Biochemist: The target is the thioredoxin domain of Arabidopsis thaliana protein disulfide isomerase-like 1-5: LQEDRPEQQSEAETVSKAQRIVLELNGDYTKRVIDGNEFVMVLGYAPWCARSAELMPRFAEAATALKEIGSSVLMAKIDGDRYSKIASELEIKGFPTLLLFVNGTSLTYNGGSSAEDIVIWVQKKTG

The starting antibody Fv is: VH: QITLKESGPTLVKPTQTLTLTCTVSGFSLTEYLVHWIRQPPGKALEWLGVISESGNAYYNAAFMSRLTITKDNSKNQVVLTMNNMDPVDTATYYCARLSYEILALDYWGQGTLVTVSS VL: DIQMTQSPSSLSASVGDRVTITCKASQDIRKYLAWYQQKPGKAPKLLIYDASTRFTGVPDRFSGSGYGTDFTFTISSLQPEDIATYFCQQYFDFPWTFGQGTKLEIK

Modelled complex:
């Protein structure tokens, strides 16, 4: 639980560190990542989309929290405008879209935009 | 110096198709998005849609069935096509640039008034 | 769709006056609000983005504030060249929407 942490970093430092552990996906690499991992959560975004920009730091914070509690989920993101063909194949129909792939089959996230909301949902789906 | 300029017909008959061209200078269409916005006389601005630097278009659902936005990067042109024009579509049409660094429309064209009447 | 409501619809003030215009969004748009100046027969010009950040070259007398649903635009000391219509615009979610505008006159 976040309240039990012995020491906390500044919010800016925490977000910067967390963003380094979110995998940026591209063209051919995306399918290999999704098929090669039991759990992959993908943020489909566009760099010009305000809603995507608002969610991105929260998604990175969620990635840090999930890693800290030992989750095996791989947290990844893809520019769905630049890679629109792959985004369409993954059923990323708007921005932002959050999908959890479980052995290659997607579940759509429709919950809240806080890091806590994302963590709770991912843990529920991955056991 | 960053400029955008709308060009095309100023008078269109009902049911005809409007085609407007936005010619840009001072920036690359491979690096910036271009939006189309219109302003009916005496009314608020209405967002029509956008074409991304990658060439994908996104539309206001209210116009989506009759609106197409395309571009030619090498000619520095973005093209708006709107089918089945009606007198209520009379407006000044603007193109405007979006930089994803600031996520707002930083430069606009001067606009072109399109009148739809018999 | 997110509705943007401005007040007042028109405003008359003297040179040197402090002018305040408000904009209310029908739902939370965080900071994603811009203010534009439009003079008659001219294209809009961006003044403020992200609710409070002045665009390049915009004089210090123009400022913005707010977060969420309630936003304020201020001209700290009105100048003769500030005669224009001012409007807000949200860019949080599609379709992008604009306020109805506030016509500013000097009297």
């Amino acid at each position: 639980l976040q309240e039990d942490r012995p020491e906390q970093q500044s919010e800016a430092e925490t977000v910067s560190k967390a963003q380094r552990i979110v995998l940026e996906l591209n063209g051919d690499y995306t399918k290999r990542v999704i098929d090669g991992n039991e759990f992959v959560m993908v943020l489909g975004y566009a760099p010009w989309c305000a809603r995507s920009a608002e969610l991105m730091p929260r998604f990175a914070e969620a990635a840090t929290a999930l890693k800290e509690i030992g989750s095996s989920v791989l947290m990844a993101k893809i520019d769905g405008d630049r890679y629109s063909k792959i985004a369409s194949e993954l059923e990323i129909k708007g921005f932002p879209t959050l999908l959890l792939f479980v052995n290659g089959t997607s579940l759509t996230y429709n919950g809240g935009s806080s890091a806590e909301d994302i963590v709770i949902w991912v843990q529920k789906k991955t056991g | 110096q960053i400029t955008l300029k709308e060009s095309g017909p100023t008078l269109v008959k009902p049911t005809q198709t409007l085609t407007l061209t936005c010619t840009v200078s001072g920036f690359s269409l491979t690096e910036y998005l271009v939006h189309w916005i219109r302003q009916p006389p005496g009314k608020a601005l209405e967002w029509l849609g956008v074409i991304s630097e990658s060439g994908n278009a996104y539309y206001n659902a209210a116009f989506m069935s009759r609106l197409t936005i395309t571009k030619d990067n090498s000619k520095n042109q973005v093209v708006l096509t709107m089918n089945n024009m009606d007198p209520v579509d009379t407006a000044t049409y603007y193109c405007a640039r979006l930089s994803y660094e600031i996520l707002a429309l930083d430069y606009w064209g001067q606009g072109t008034l399109v009148t739809v009447s018999s | 769709d997110i509705q943007m409501t401005q007040s007042p619809s028109s405003l008359s003030a003297s040179v040197g006056d402090r002018v305040t215009i408000t904009c209310k969004a029908s739902q939370d748009i965080r900071k994603y609000l811009a203010w534009y100046q439009q003079k008659p027969g001219k294209a809009p010009k961006l003044l403020i983005y992200d609710a409070s950040t002045r665009f390049t070259g915009v004089p210090d007398r123009f400022s913005g504030s707010g977060y969420g649903t309630d936003f304020t635009f201020t001209i700290s000391s009105l100048q003769p060249e500030d005669i224009a219509t001012y409007f807000c615009q949200q860019y949080f979610d599609f379709p992008w929407t604009f306020g109805q505008g506030t016509k500013l006159e000097i009297k």

Structural biologist: Structures and binding changes alike come from a model's prediction of each variant's interface, not from measurement.

Biochemist: Numbering sequentially along each chain, the first step puts lysine in place of heavy Tyr58. What happens?

Structural biologist: The tyrosine lies against target Trp48 and Phe95 and hydrogen-bonds to Asp81. The predicted effect is strongly negative. No reliable binding arrangement emerges, perhaps because a flexible, charged chain cannot stand in for the aromatic ring.

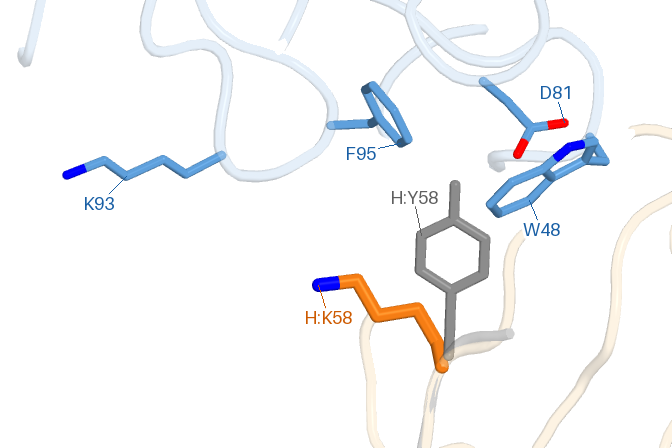
Lysine (orange) in place of heavy Tyr58 (gray), overlaid on the earlier design's pose, with target Trp48, Asp81, Lys93 and Phe95 (blue). In every panel, a dashed line is a polar contact in that particular model; the text goes by what most predictions agree on, which may be fewer bonds.

Biochemist: What about aspartate in place of heavy Ser52?

Structural biologist: The serine touches target Trp48 and hydrogen-bonds to Asp81. Predicted binding is greatly reduced. The complex cannot be modelled with confidence, but repulsion between neighboring carboxylates is a plausible cause.

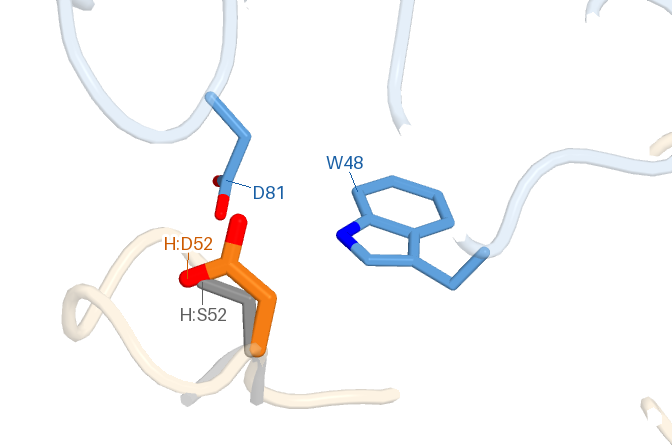
Aspartate in place of heavy Ser52, overlaid on the earlier design's pose, with target Trp48 and Asp81.

Biochemist: And valine in place of heavy Tyr58, the ring that meets target Trp48, Asp81 and Phe95?

Structural biologist: The calculation strongly disfavors it. The antibody's placement is uncertain, and I suspect that valine, although hydrophobic, is too short to span the target's aromatic residues.

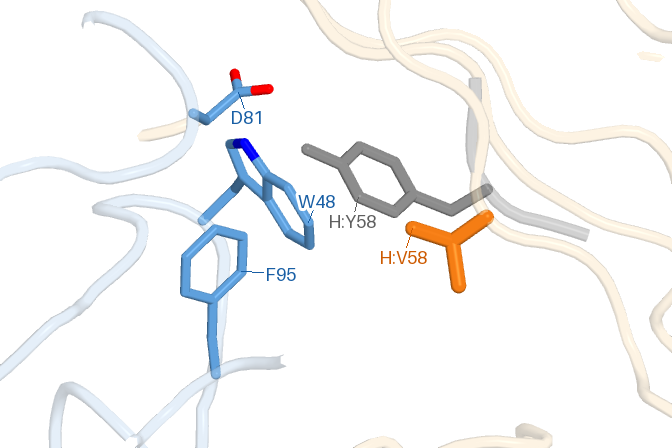
Valine in place of heavy Tyr58, with target Trp48, Asp81 and Phe95.

Biochemist: How does tyrosine fare in place of heavy Asn56?

Structural biologist: The asparagine hydrogen-bonds to both the backbone and side chain of target Asp81. This variant scores far below the start. It yields no trustworthy structure; a bulky ring probably cannot reproduce that close polar fit.

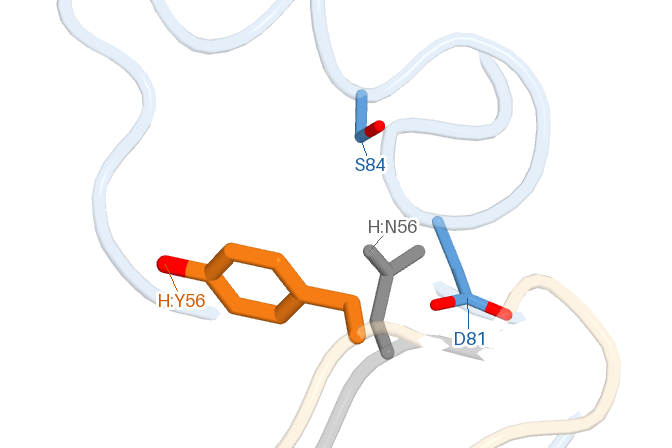
Tyrosine in place of heavy Asn56, with target Asp81 and Ser84.

Biochemist: In light CDR3, what does tryptophan do in place of Phe92?

Structural biologist: The phenylalanine rests against target Arg51. Predicted binding is improved, so this variant becomes the template, the design on which further replacements are made. Tryptophan covers target Ala50, Arg51 and Glu54, suggesting that its broader ring fits more of this helical surface.

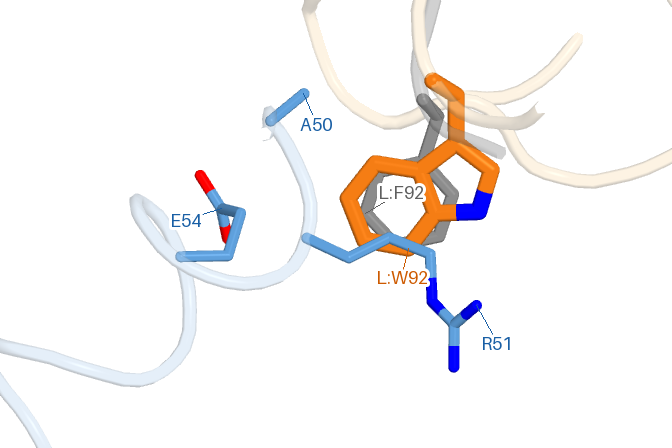
Tryptophan in place of light Phe92, with target Ala50, Arg51 and Glu54.

Biochemist: And methionine in place of that light Trp92, which spans target Ala50, Arg51 and Glu54?

Structural biologist: It scores below the template, so tryptophan stays. Methionine reaches only target Arg51. Light Arg30 gains a salt bridge to target Glu54, apparently too little to offset the lost packing.

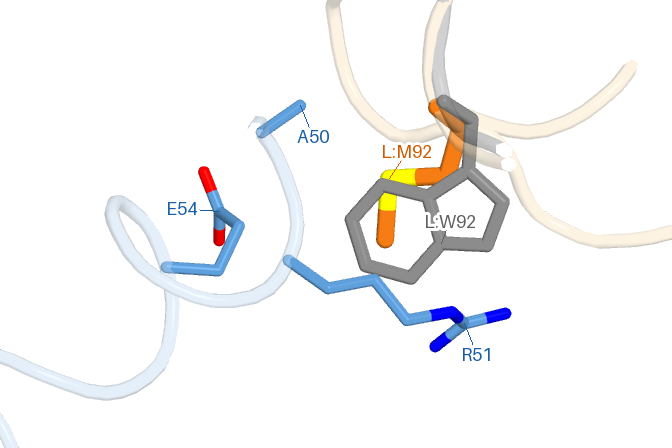
Methionine in place of light Trp92, with target Ala50, Arg51 and Glu54.

Biochemist: Suppose lysine goes in place of heavy Asn56, a hydrogen-bonding partner of target Asp81?

Structural biologist: The predicted effect is negative. Lysine only grazes target Asp81 and Ser84, and heavy Glu53 now lies near the similarly charged target Asp79. A complementary charge seems a poor substitute for well-placed hydrogen bonds.

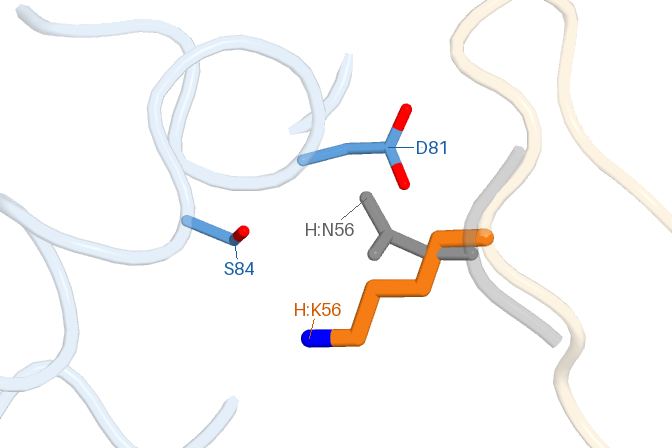
Lysine in place of heavy Asn56, with target Asp81 and Ser84.

Biochemist: What comes of tryptophan in place of light Tyr32, in CDR1?

Structural biologist: The tyrosine contacts target Ala50 and Glu54, hydrogen-bonding to the latter. Predicted binding is essentially unchanged, and the template keeps tyrosine. Tryptophan preserves those interactions and adds target Ala53, so either ring appears adequate.

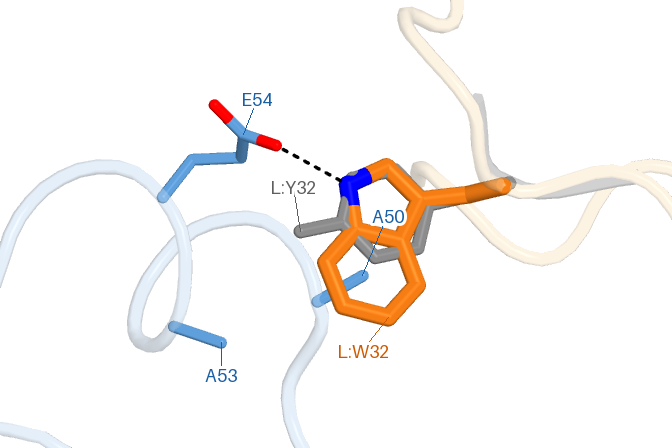
Tryptophan in place of light Tyr32, with target Ala50, Ala53 and Glu54.

Biochemist: The next step puts tyrosine in place of heavy Ser54, in CDR2. How does it do?

Structural biologist: The serine touches target Asp81 and hydrogen-bonds to it. The calculation favors the replacement, which joins the template. Tyrosine loses the bond but lies against target Asp81 and Arg82, and the wider contact with this loop probably more than compensates.

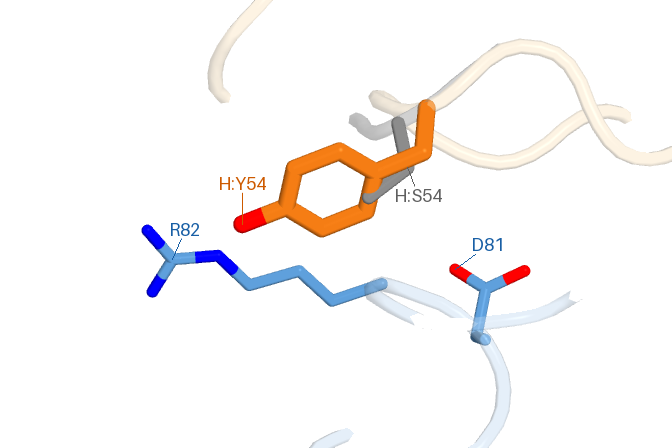
Tyrosine in place of heavy Ser54, with target Asp81 and Arg82.

Biochemist: What about glutamine in place of heavy Leu98, in CDR3?

Structural biologist: The leucine hardly reaches target Trp48. The predicted effect is positive, and glutamine is carried forward. Its amide hydrogen-bonds to the backbone of that tryptophan, likely turning a marginal contact into a specific one.

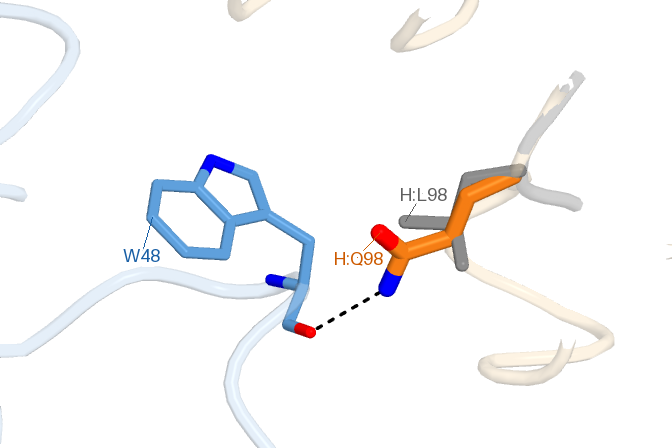
Glutamine in place of heavy Leu98, with target Trp48.

Biochemist: And glutamate in place of light Trp92, whose ring covers target Ala50, Arg51 and Glu54?

Structural biologist: Predicted binding is reduced. Glutamate contacts only target Arg51 and forms no salt bridge with it. As with methionine, the loss of broad coverage is the likely cost.

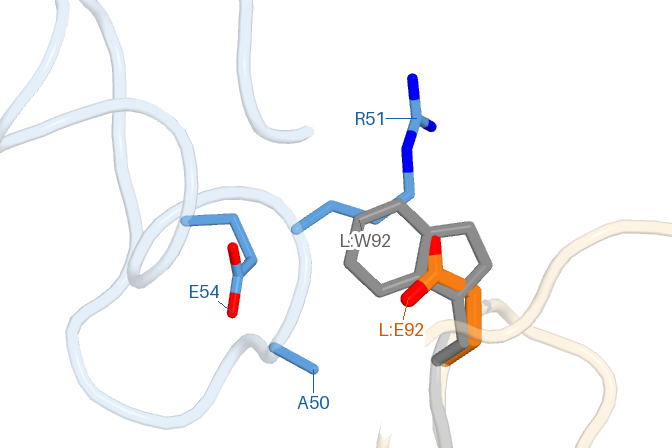
Glutamate in place of light Trp92, with target Ala50, Arg51 and Glu54.

Biochemist: How does isoleucine do in place of heavy Glu53?

Structural biologist: The glutamate sits near target Asp81, another negative charge. The variant scores about level with the template, which stays as it is. Isoleucine makes no consistent target contact, and the repulsion it removes may have been minor.

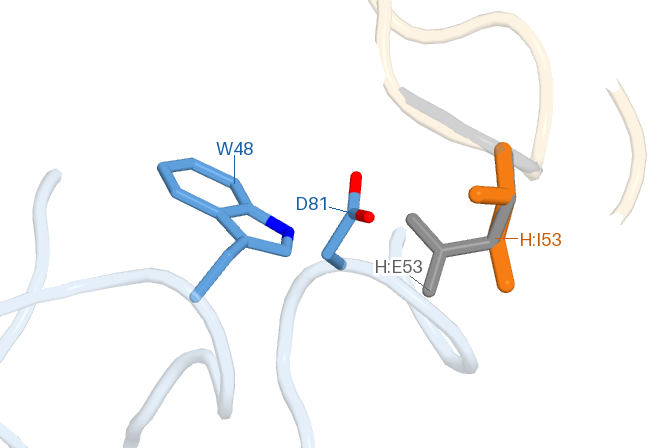
Isoleucine in place of heavy Glu53, with target Trp48 and Asp81.

Biochemist: What happens with serine in place of light Asp93?

Structural biologist: The aspartate lies against target Arg51 and forms a salt bridge. The predicted effect is neutral, and serine is not adopted. It merely brushes the arginine, so the bridge seems to add little, as is common for ion pairs exposed to water.

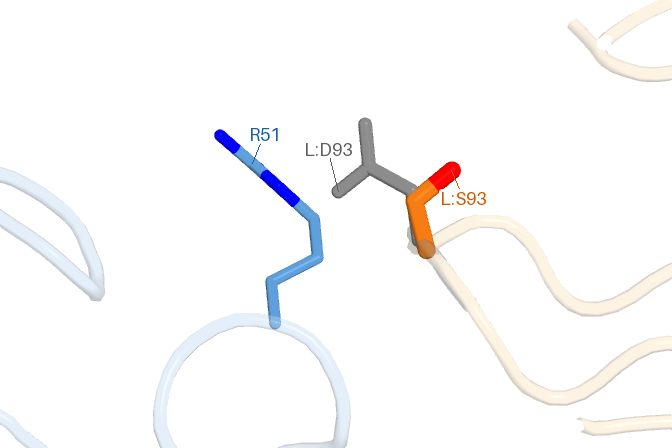
Serine in place of light Asp93, with target Arg51.

Biochemist: And glutamate in place of light Asp93, that same partner of target Arg51?

Structural biologist: The calculation has no real preference, so aspartate remains. Glutamate keeps the salt bridge despite its extra length, which also suggests a tolerant position.

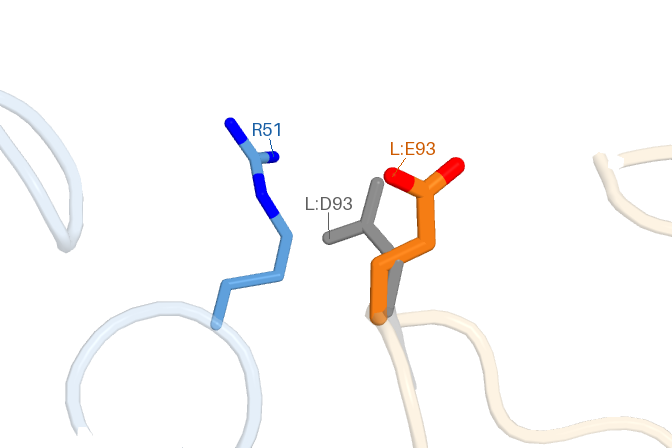
Glutamate in place of light Asp93, with target Arg51.

Biochemist: What does tryptophan do in place of heavy Tyr58?

Structural biologist: In this template, the tyrosine touches target Trp48, Asp81 and Phe95 and hydrogen-bonds to Asp81. Predicted binding is about the same, and tyrosine is retained. Tryptophan keeps the packing without the bond. Taken with lysine and valine, this points to the aromatic surface as what matters.

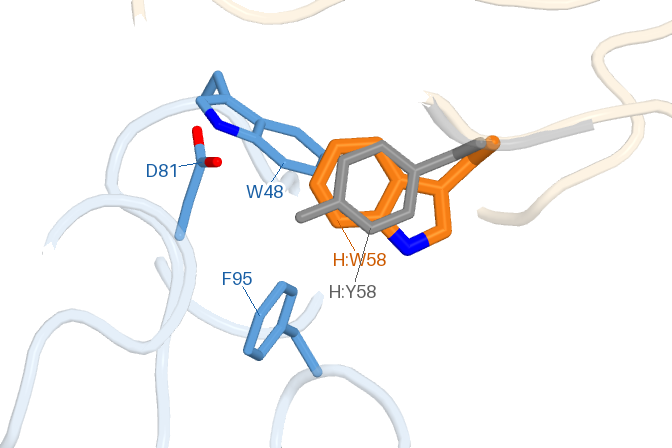
Tryptophan in place of heavy Tyr58, with target Trp48, Asp81 and Phe95.

Biochemist: In heavy CDR1, what about aspartate in place of Leu33?

Structural biologist: The leucine sits against target Trp48. This step is disfavored by the calculation. Aspartate still touches that ring, and heavy Glu53 is no longer close to target Asp81, so contacts alone don't explain it. Holding a charge against a nonpolar surface may be the penalty.

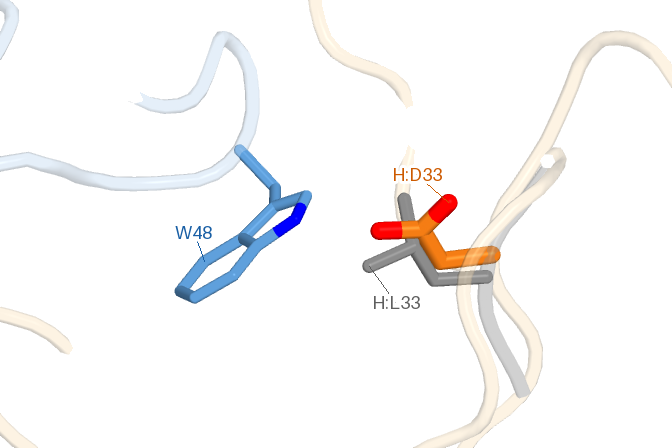
Aspartate in place of heavy Leu33, with target Trp48.

Biochemist: And tryptophan in place of light Arg30?

Structural biologist: The arginine leans on target Glu54. The variant scores on a par with the template and is not kept. Tryptophan touches the same residue, while heavy Tyr58 loses its packing against target Asp81. A positive charge appears unnecessary at this light-chain position.

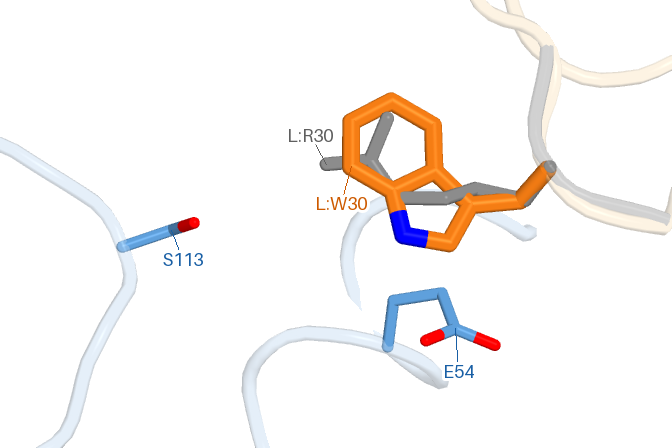
Tryptophan in place of light Arg30, with target Glu54 and Ser113.

Biochemist: Which design comes out best overall?

Structural biologist: The one with tryptophan in place of light Phe92, tyrosine in place of heavy Ser54 and glutamine in place of heavy Leu98. It scores far above the start, with a confidently predicted interface: VH: QITLKESGPTLVKPTQTLTLTCTVSGFSLTEYLVHWIRQPPGKALEWLGVISEYGNAYYNAAFMSRLTITKDNSKNQVVLTMNNMDPVDTATYYCARQSYEILALDYWGQGTLVTVSS VL: DIQMTQSPSSLSASVGDRVTITCKASQDIRKYLAWYQQKPGKAPKLLIYDASTRFTGVPDRFSGSGYGTDFTFTISSLQPEDIATYFCQQYWDFPWTFGQGTKLEIK

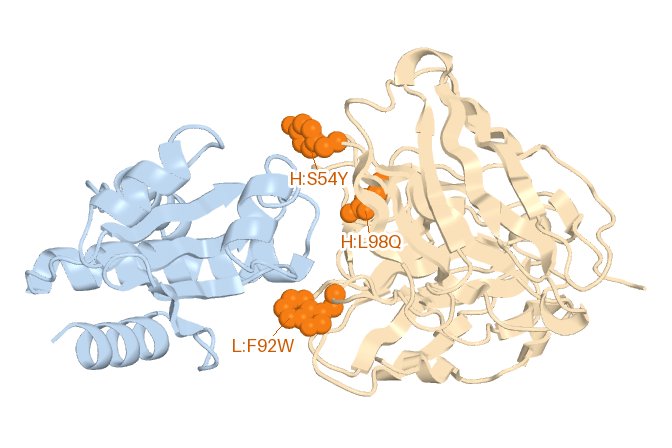
The whole final complex, with the target pale blue, the antibody pale orange, and light Trp92, heavy Tyr54 and heavy Gln98 as orange spheres.

Biochemist: So what does this target want from a binder?

Structural biologist: The predictions favor nonpolar packing around target Trp48, from heavy Leu33 and an aromatic ring at heavy position 58, plus a backbone hydrogen bond from heavy Gln98. Heavy Tyr100, heavy Leu103 and light Phe94 also touch that tryptophan, though no step tests them. Around target Asp81, they favor the compact hydrogen-bond donors heavy Ser52 and Asn56, with heavy Tyr54 reaching to target Arg82. On the target helix bearing Ala50, Arg51 and Glu54, they favor broad rings: tryptophan at light position 92, and tyrosine or tryptophan at light 32.

They disfavor aspartate at heavy 33 or 52, long or bulky side chains at heavy 56, and giving up the ring at heavy 58 or light 92. The charges at heavy 53, light 30 and light 93 each appear dispensable, so packing and well-placed hydrogen bonds seem to matter more here than charge pairing.